A minibinder against a protein tyrosine phosphatase from Halteria grandinella

The target phosphatase had the sequence: MKAEAVLIVSDECEPVFTDGSIEYKQVEIMDEEGEDVKGLFRDCIQFIDRVVQKEGKTILVHCAAGVSRSASVVIAYIMFSRKIPLKEAHAFVLEKSPCIKPNTSFMKQLQVFEDELTKEGHYI

The starting binder, 86 residues long, had the sequence: QPEDERIDLFVGGFFVIPPDPPGISPEFARFILAHARAHSSSRAAFEAFLRAYYENVEAGNINVPPEDKEEILRILREMMEENRRQ

Computed backbone of the complex, before any changes:
């Protein structure tokens, strides 16, 4: 039996395996313009980084039926982990998954996150 | 340069991030399918997910170890057959 990890970026999904064999993190967020996705980025990035980098495990990141919430978190992760700007991170994820479409508010929040990383000296 | 290969699967809002660069194993593919099945709104939606996954593996758009590609495609075909028999 393997312990894999899942990051659920949705208020609509439930963990599939509940016997303790899988580590779940769930952040509750709707795919709506008023939702604060940026407020979730750093905790999500920390979880992904721990699972993948420190524990050497594979992580599944998903949301419900849409392609906005999980995609926004993944774009933020790419910006942070690869130290590249939003335009490049978005293009990278879009090339791999042409169906992604973060909503307009989430895209603006990703721009704010980019500004924060720049002010912190992350891209130097 | 290994950094560019750390994000592999992009199907229907599902993203897989492996540690440094092995692709998606057959065991992890089954794990992905269990989650996709549980969260699909209908049999037709799950069929669409399965087809997209299959097509992307076949086209080389999803990073799978070459030795595992045929097994993953077989798993997807079996799941599509099972989904249709309901």
């Amino acid at each position: 039996m393997k312990a894999e990890a899942v990051l659920i970026v949705s208020d609509e999904c439930e963990p599939v395996f509940t016997d303790g064999s899988i580590e779940y993190k769930q952040v509750e967020i709707m795919d709506e313009e008023g939702e604060d996705v940026k407020g979730l980025f750093r905790d999500c990035i920390q979880f992904i980084d721990r699972v993948v980098q420190k524990e050497g495990k594979t992580i599944l990141v998903h949301c419900a039926a849409g392609v906005s919430r999980s995609a926004s978190v993944v774009i933020a992760y790419i910006m942070f982990s690869r130290k590249i700007p939003l335009k490049e991170a978005h293009a990278f994820v879009l090339e791999k998954s042409p169906c992604i479409k973060p909503n307009t508010s989430f895209m603006k929040q990703l721009q704010v996150f980019e500004d924060e990383l720049t002010k912190e000296g992350h891209y130097i | 340069q290994p950094e560019d290969e750390r994000i592999d699967l992009f199907v229907g809002g599902f993203f897989v991030i492996p540690p440094d660069p092995p692709g998606i194993s057959p065991e992890f593919a089954r794990f992905i399918l269990a989650h996709a099945r549980a969260h699909s709104s209908s049999r037709a939606a799950f069929e669409a997910f399965l087809r997209a996954y299959y097509e992307n593996v076949e086209a080389g758009n999803i990073n799978v170890p070459p030795e595992d590609k045929e097994e993953i495609l077989r798993i997807l075909r079996e799941m599509m057959e099972e989904n249709r028999r309901q």

The site had two neighboring surfaces. On one, the target's Ile59 and Val61 lay in a strand beside helices bearing Val52, Val74, Tyr77 and Val93. The binder set its second strand here, with its first strand near the target's Phe92 and Ser97. The binder's first helix covered the other surface, formed by the target's Val6, Phe17, Tyr24, Leu60 and His62. All structures and effects on binding described here are a computational model's presumably reasonable estimates, not measurements.

The first candidate, Glu3Pro in the binder's opening loop, left predicted affinity about the same. The glutamate's backbone had hydrogen-bonded to the target's Arg82, whereas proline made no lasting contact, so that bond seemed dispensable. The starting design remained the running best.

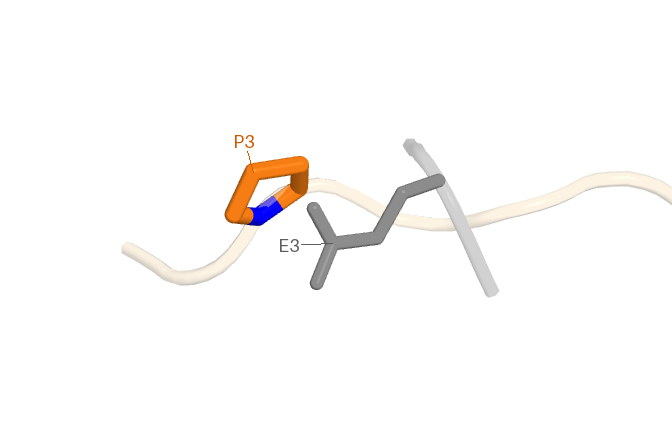
Glu3Pro, with the old binder overlaid on the new pose and no target residue near enough to draw; close-ups show old side chains in gray, new ones in orange and target residues in blue. Each close-up shows one of several predicted models, with close polar atoms joined by dashes; a bond that most other predictions lack is treated as absent in the text.

Asp4Pro, in the same loop, also ranked level with the start and was not kept. A salt bridge to the target's Arg82 gave way to a glancing contact. Ion pairs exposed to water often contribute little, which may have applied here.

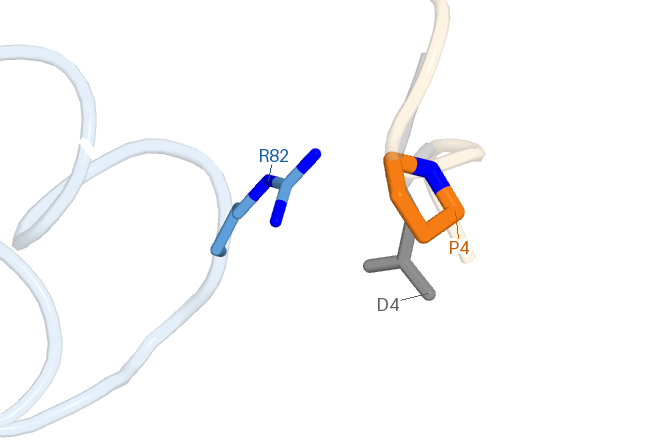
Asp4Pro beside the target's Arg82.

Ala34Pro/His35Tyr, in the first helix, made no appreciable difference to the ranking and was set aside. Proline rested on the target's Phe17 as alanine had. Tyrosine extended the packing to the target's Val6 and His62 but lacked histidine's hydrogen bond to Tyr24, so gains and losses may have canceled.

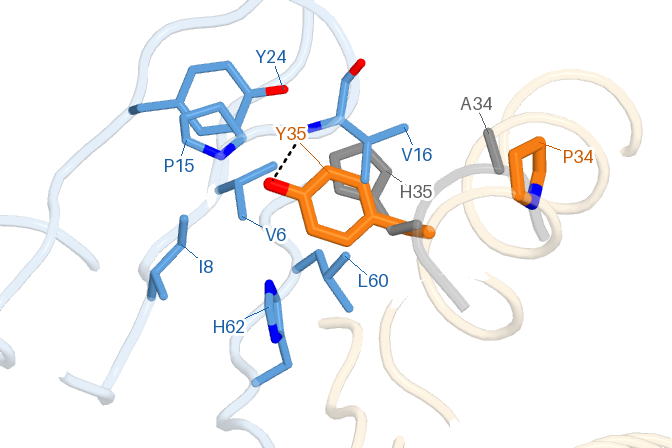
Ala34Pro/His35Tyr with the target's Val6, Val16, Tyr24, Leu60 and His62.

With Phe31Val/Asn61Arg, predicted affinity increased, and this candidate became the running best. In the first helix, Phe31 had touched the target's Val6, Phe17, Ile22 and Leu60, while valine kept only Ile22. However, the binder's Phe28 now reached the target's Ile59 and Leu60, suggesting that a smaller neighbor let the helix settle differently. Loop position 61 made no steady contact before or after, and the credit could not be divided. The gain came despite the loss of the salt bridge from the binder's Asp4.

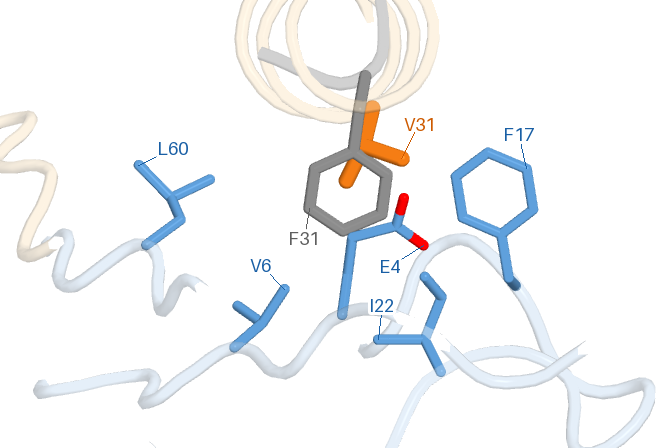
Phe31Val among the target's Val6, Phe17, Ile22 and Leu60.

Gly12Val/His35Gln ranked lower than the new running best. Valine, in the loop between the binder's strands, pressed against the target's Gly66. Glutamine added hydrogen bonds to the target's His62 and Val16 backbone but gave up packing on Val6 and Phe17. Either losing the ring or stiffening a glycine turn could have outweighed those bonds.

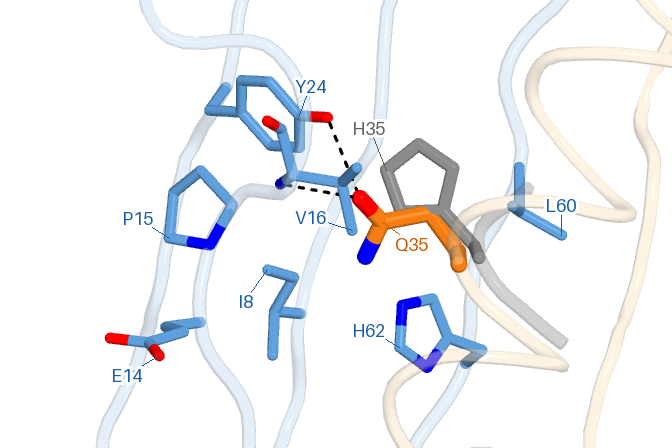
His35Gln with the target's Val16, Tyr24, Leu60 and His62.

Predicted affinity was essentially unchanged by Pro19Asn/Gly23Phe, which was not adopted. At the end of the second strand, proline had lain against the target's Gly56, Lys57 and Thr58. Asparagine kept Gly56 and hydrogen-bonded to the Val52 backbone, apparently an even trade. The loop phenylalanine found no stable partner.

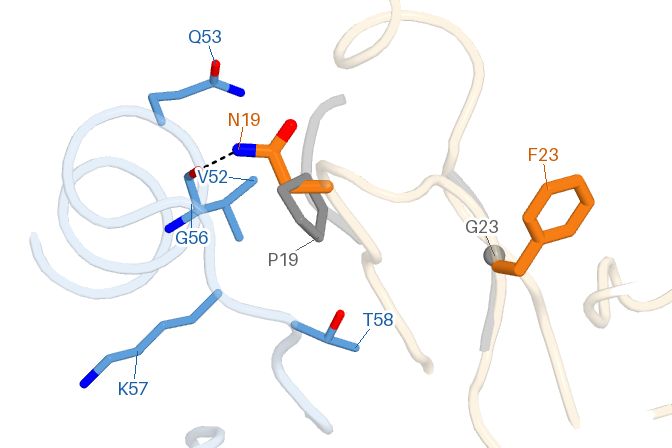
Pro19Asn/Gly23Phe near the target's Val52, Gly56, Lys57 and Thr58.

Phe10Ile/Ile32Arg decreased predicted affinity. Old and new residues alike only grazed the target, at Lys96 and Ser97 from the first strand and at Leu60 from the helix. These contacts did not explain the decrease.

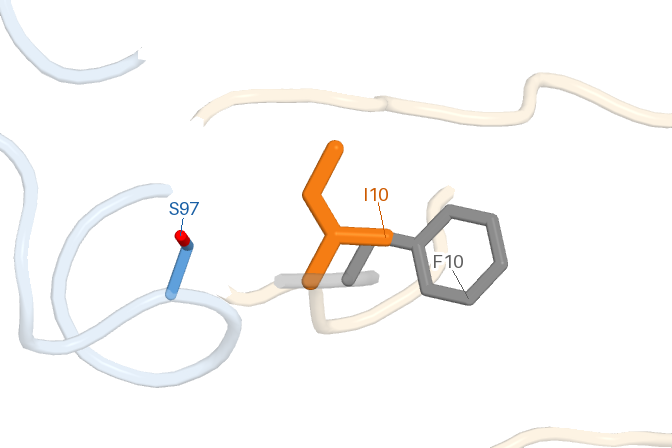
Phe10Ile beside the target's Ser97.

Phe15Trp, in the second strand, ranked about equal to the running best and was not retained. Phenylalanine had filled a largely nonpolar pocket lined by the target's Ser70, Ala71, Val74, Val93 and Ile100. Tryptophan kept these contacts and the backbone bond to the target's Val61, and also reached Ser97. The pocket seemed to accept a larger ring without rewarding it.

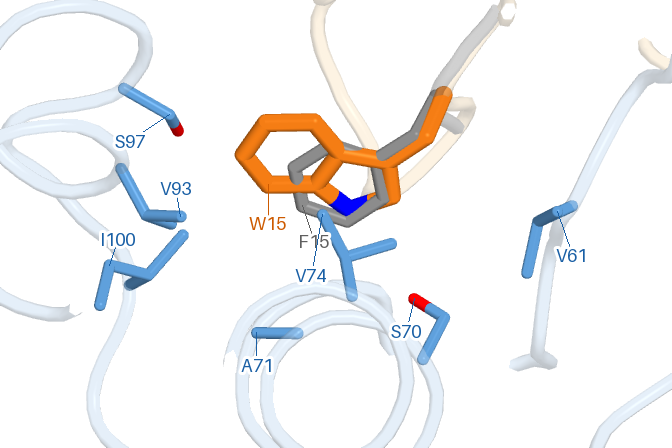
Phe15Trp among the target's Val61, Ser70, Ala71, Val74, Val93, Ser97 and Ile100.

Arg6Gln, in the first strand, had little effect on predicted affinity and was likewise dropped. It removed a positive charge near the target's Arg82 and formed no steady contact. Any repulsion had probably been weak, since flexible side chains can move apart.

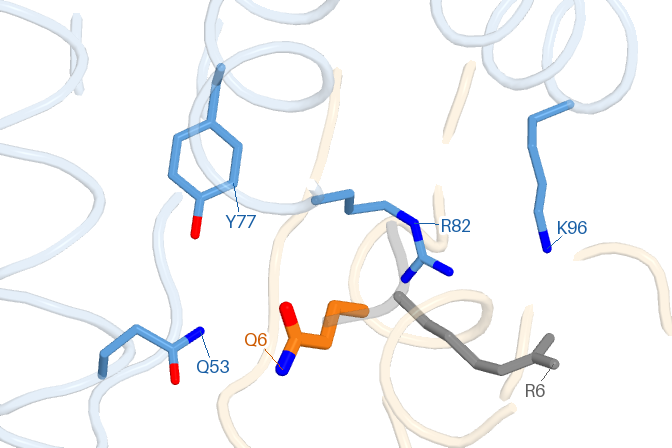
Arg6Gln near the target's Gln53, Tyr77, Arg82 and Lys96.

Phe15Glu/Val16Arg/Ile17His/Pro18Ser rewrote much of the second strand and ranked lower. The binder took a different pose, losing its backbone pairing with the target's Ile59 and Val61 and the packing supplied by its own Phe15 and Ile17. Glutamate and histidine merely brushed the target, serine made no steady contact, and arginine bonded to the target's Gly56 backbone. Burying charged or polar groups in nonpolar pockets is costly, which plausibly drove the shift.

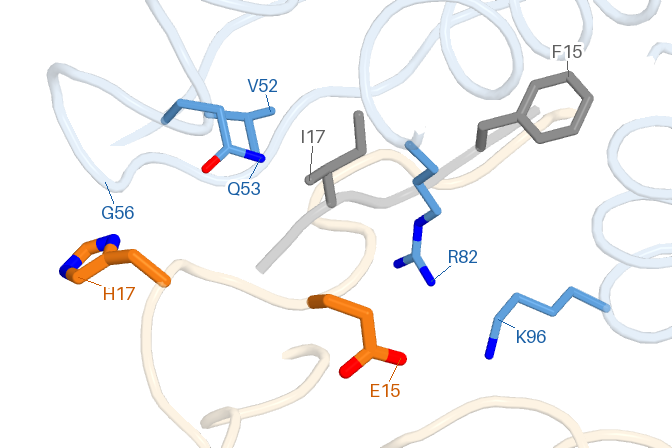
Phe15Glu and Ile17His near the target's Val52, Gln53, Gly56, Arg82 and Lys96, with the old binder overlaid on the new pose.

Pro18Thr, in the same strand, increased predicted affinity and was carried forward. Proline had only skimmed the target's Val52 and Thr58. Threonine packed against Thr58, although the binder's Pro19 lost that contact. Threonine's branched side chain favors extended strands and, unlike proline, leaves a backbone NH available, so a more regular strand may have helped.

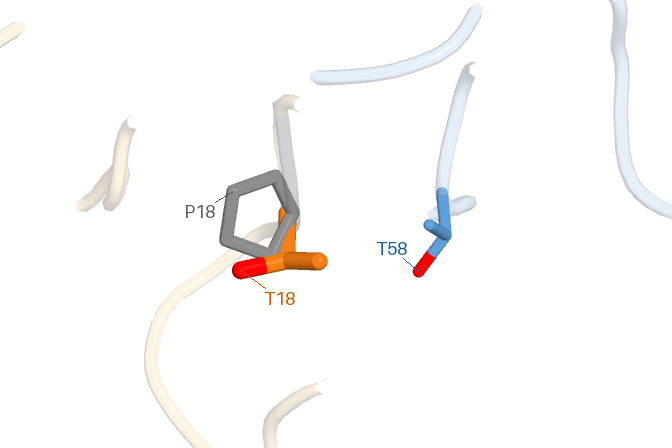
Pro18Thr beside the target's Thr58.

Ile17Met/Thr18Tyr/Glu27Tyr/Phe28Tyr ranked below this threonine design. In the strand, methionine reached the target's Ile48, Val61 and Val74 but left Val52, while Tyr18 stayed on Thr58. In the helix, Tyr27 gained a contact with the target's Met1, and Tyr28 added hydrogen bonds to the backbone of its Ala5 and Leu60. Replacing two branched strand residues may have cost more than these contacts returned, though no mutation was isolated.

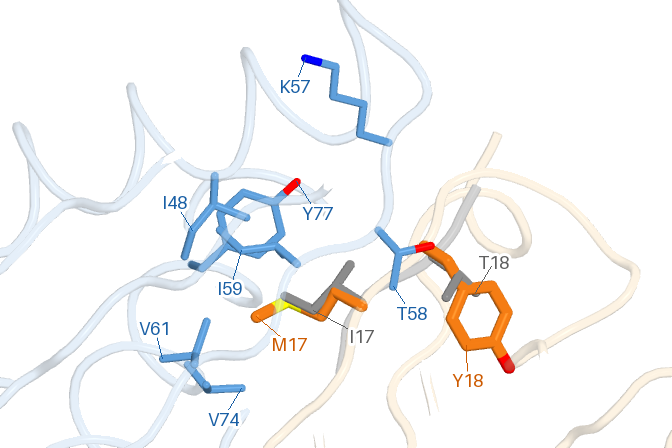
Ile17Met and Thr18Tyr with the target's Ile48, Thr58, Ile59, Val61, Val74 and Tyr77.

Predicted affinity decreased with Ile7His/Phe15Val. In the first strand, histidine lost isoleucine's packing on the target's Ile78 and Phe92. Valine preserved the backbone bond to the target's Val61 but touched only Val74 in the pocket. The binder's Phe10 came to pack on the target's Val74 and Val93, seemingly without making up for the weakened nonpolar anchors.

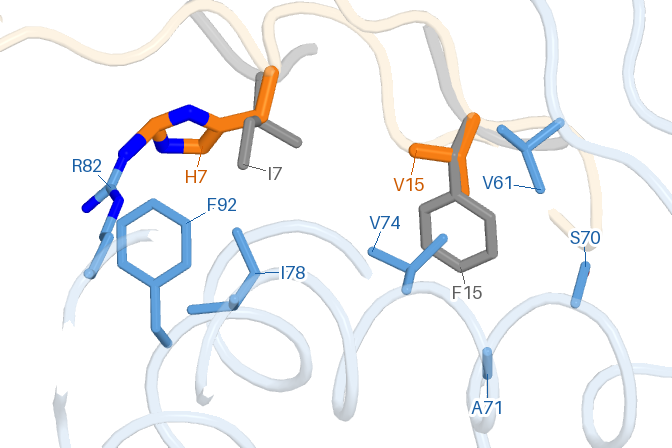
Ile7His/Phe15Val with the target's Val61, Val74, Ile78, Arg82 and Phe92.

Leu9Met/Phe10Arg/Ile17Val/Ala34Val ranked lower too. In the first strand, methionine kept the target's Ser97 but lost Val93 and Lys96, and position 10 lost its backbone bond to Ser97. The shorter Val17 no longer reached the target's Tyr77, while Val34 added contact with the target's Val16. Thinner packing along both strands was a plausible cause.

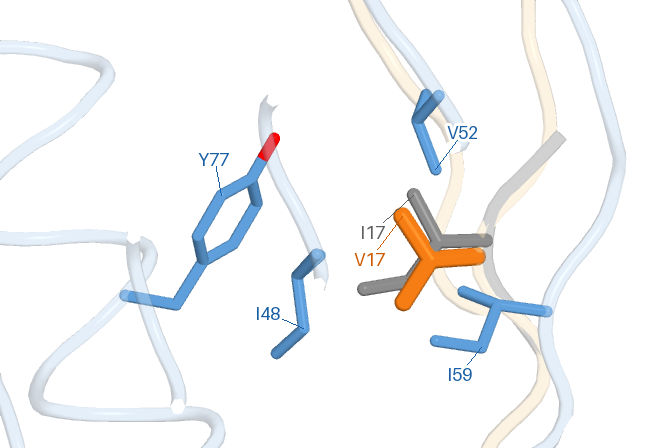
Ile17Val with the target's Ile48, Val52, Ile59 and Tyr77.

The helix mutations Ala34Ile/His39Phe decreased predicted affinity. Isoleucine lay on the target's Phe17 as alanine had. Phenylalanine kept the target's Cys13 and His62 and added Val16, but could not reproduce histidine's hydrogen bond to the Glu14 backbone. That loss, or a branched residue's poorer fit in a helix, may have been responsible.

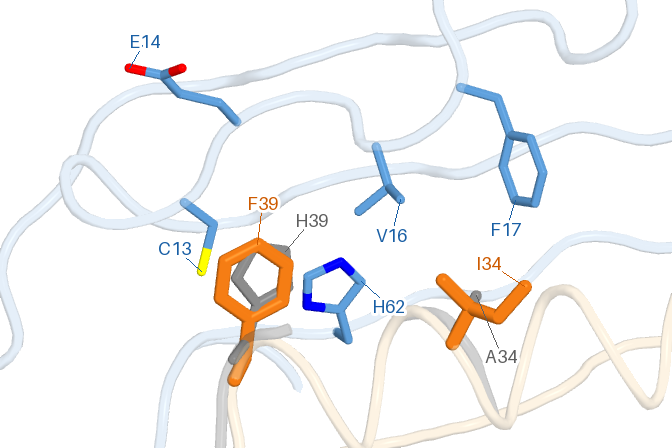
Ala34Ile/His39Phe with the target's Cys13, Glu14, Val16, Phe17 and His62.

Ser25Gln/His35Phe also ranked lower. In the loop, glutamine lost serine's faint contact with the target's Glu4. Phenylalanine retained all of histidine's packing and added the target's His62, but forfeited the hydrogen bond to Tyr24. Together with the tyrosine and glutamine candidates, this suggested that position 35 suited a ring bearing a polar group, although each had carried a second mutation.

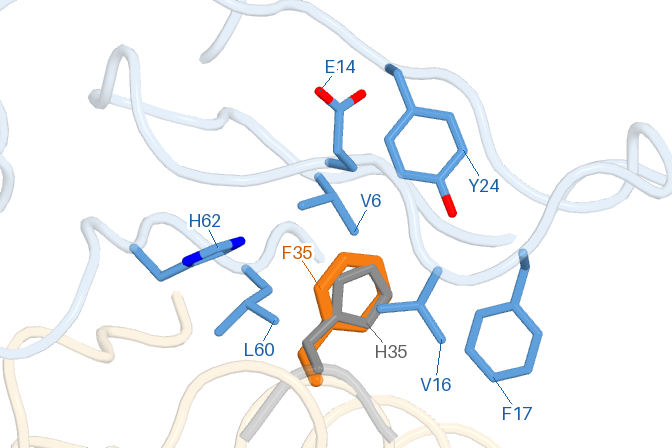
His35Phe among the target's Val6, Val16, Phe17, Tyr24, Leu60 and His62.

Leu9Tyr/Phe15Trp/Pro22Gln/Phe28Met ranked higher and became the running best. Tyrosine exchanged leucine's contact with the target's Val93 for Ile100, and tryptophan exchanged the target's Ala71 for Lys96. Methionine kept phenylalanine's partners, and the loop glutamine lightly touched the target's Gly56 and Thr58. The first strand also gained contacts, from the binder's Glu5 to the target's Val52 and Gln53 and from its Ile7 to Lys96 through a backbone hydrogen bond. Because tryptophan alone had been neutral, the gain probably involved the other mutations, perhaps through a better seated first strand.

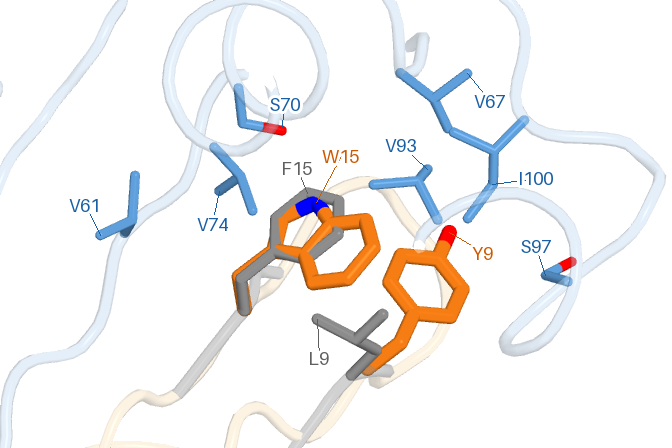
Leu9Tyr and Phe15Trp with the target's Val61, Ser70, Val74, Val93, Ser97 and Ile100.

This design, Leu9Tyr/Phe15Trp/Pro18Thr/Pro22Gln/Phe28Met/Phe31Val/Asn61Arg, was the best overall. It ranked far above the start, and its interface was predicted with confidence.

Its sequence was: QPEDERIDYFVGGFWVITPDPQGISPEMARVILAHARAHSSSRAAFEAFLRAYYENVEAGRINVPPEDKEEILRILREMMEENRRQ

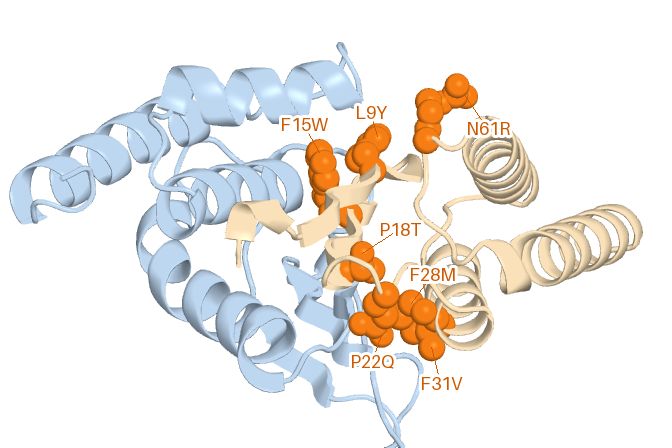
The final complex, with the target in pale blue, the binder in pale orange and side chains that differ from the start as orange spheres.

The predictions favored a binder strand paired with the target's Ile59 and Val61, carrying a large aromatic at position 15 for the pocket around the target's Val74 and Val93, isoleucine at 17 against its Val52 and Tyr77, and threonine at 18 against its Thr58. Isoleucine at binder position 7 and tyrosine at 9 extended the packing toward the target's Phe92 and Ile100. On the helix, the favored combination was methionine at 28, small nonpolar residues at 31 and 34, and histidines at 35 and 39. Of the retained mutations, only Pro18Thr improved the ranking when tested alone.

The changes to avoid, all inferred from combined mutations, were small or charged residues at 15, polar residues at 7 and 17, and purely nonpolar rings in place of the helix histidines. Adjusting charges near the target's Arg82 made little predicted difference, and extra contacts did not in themselves raise a design's rank.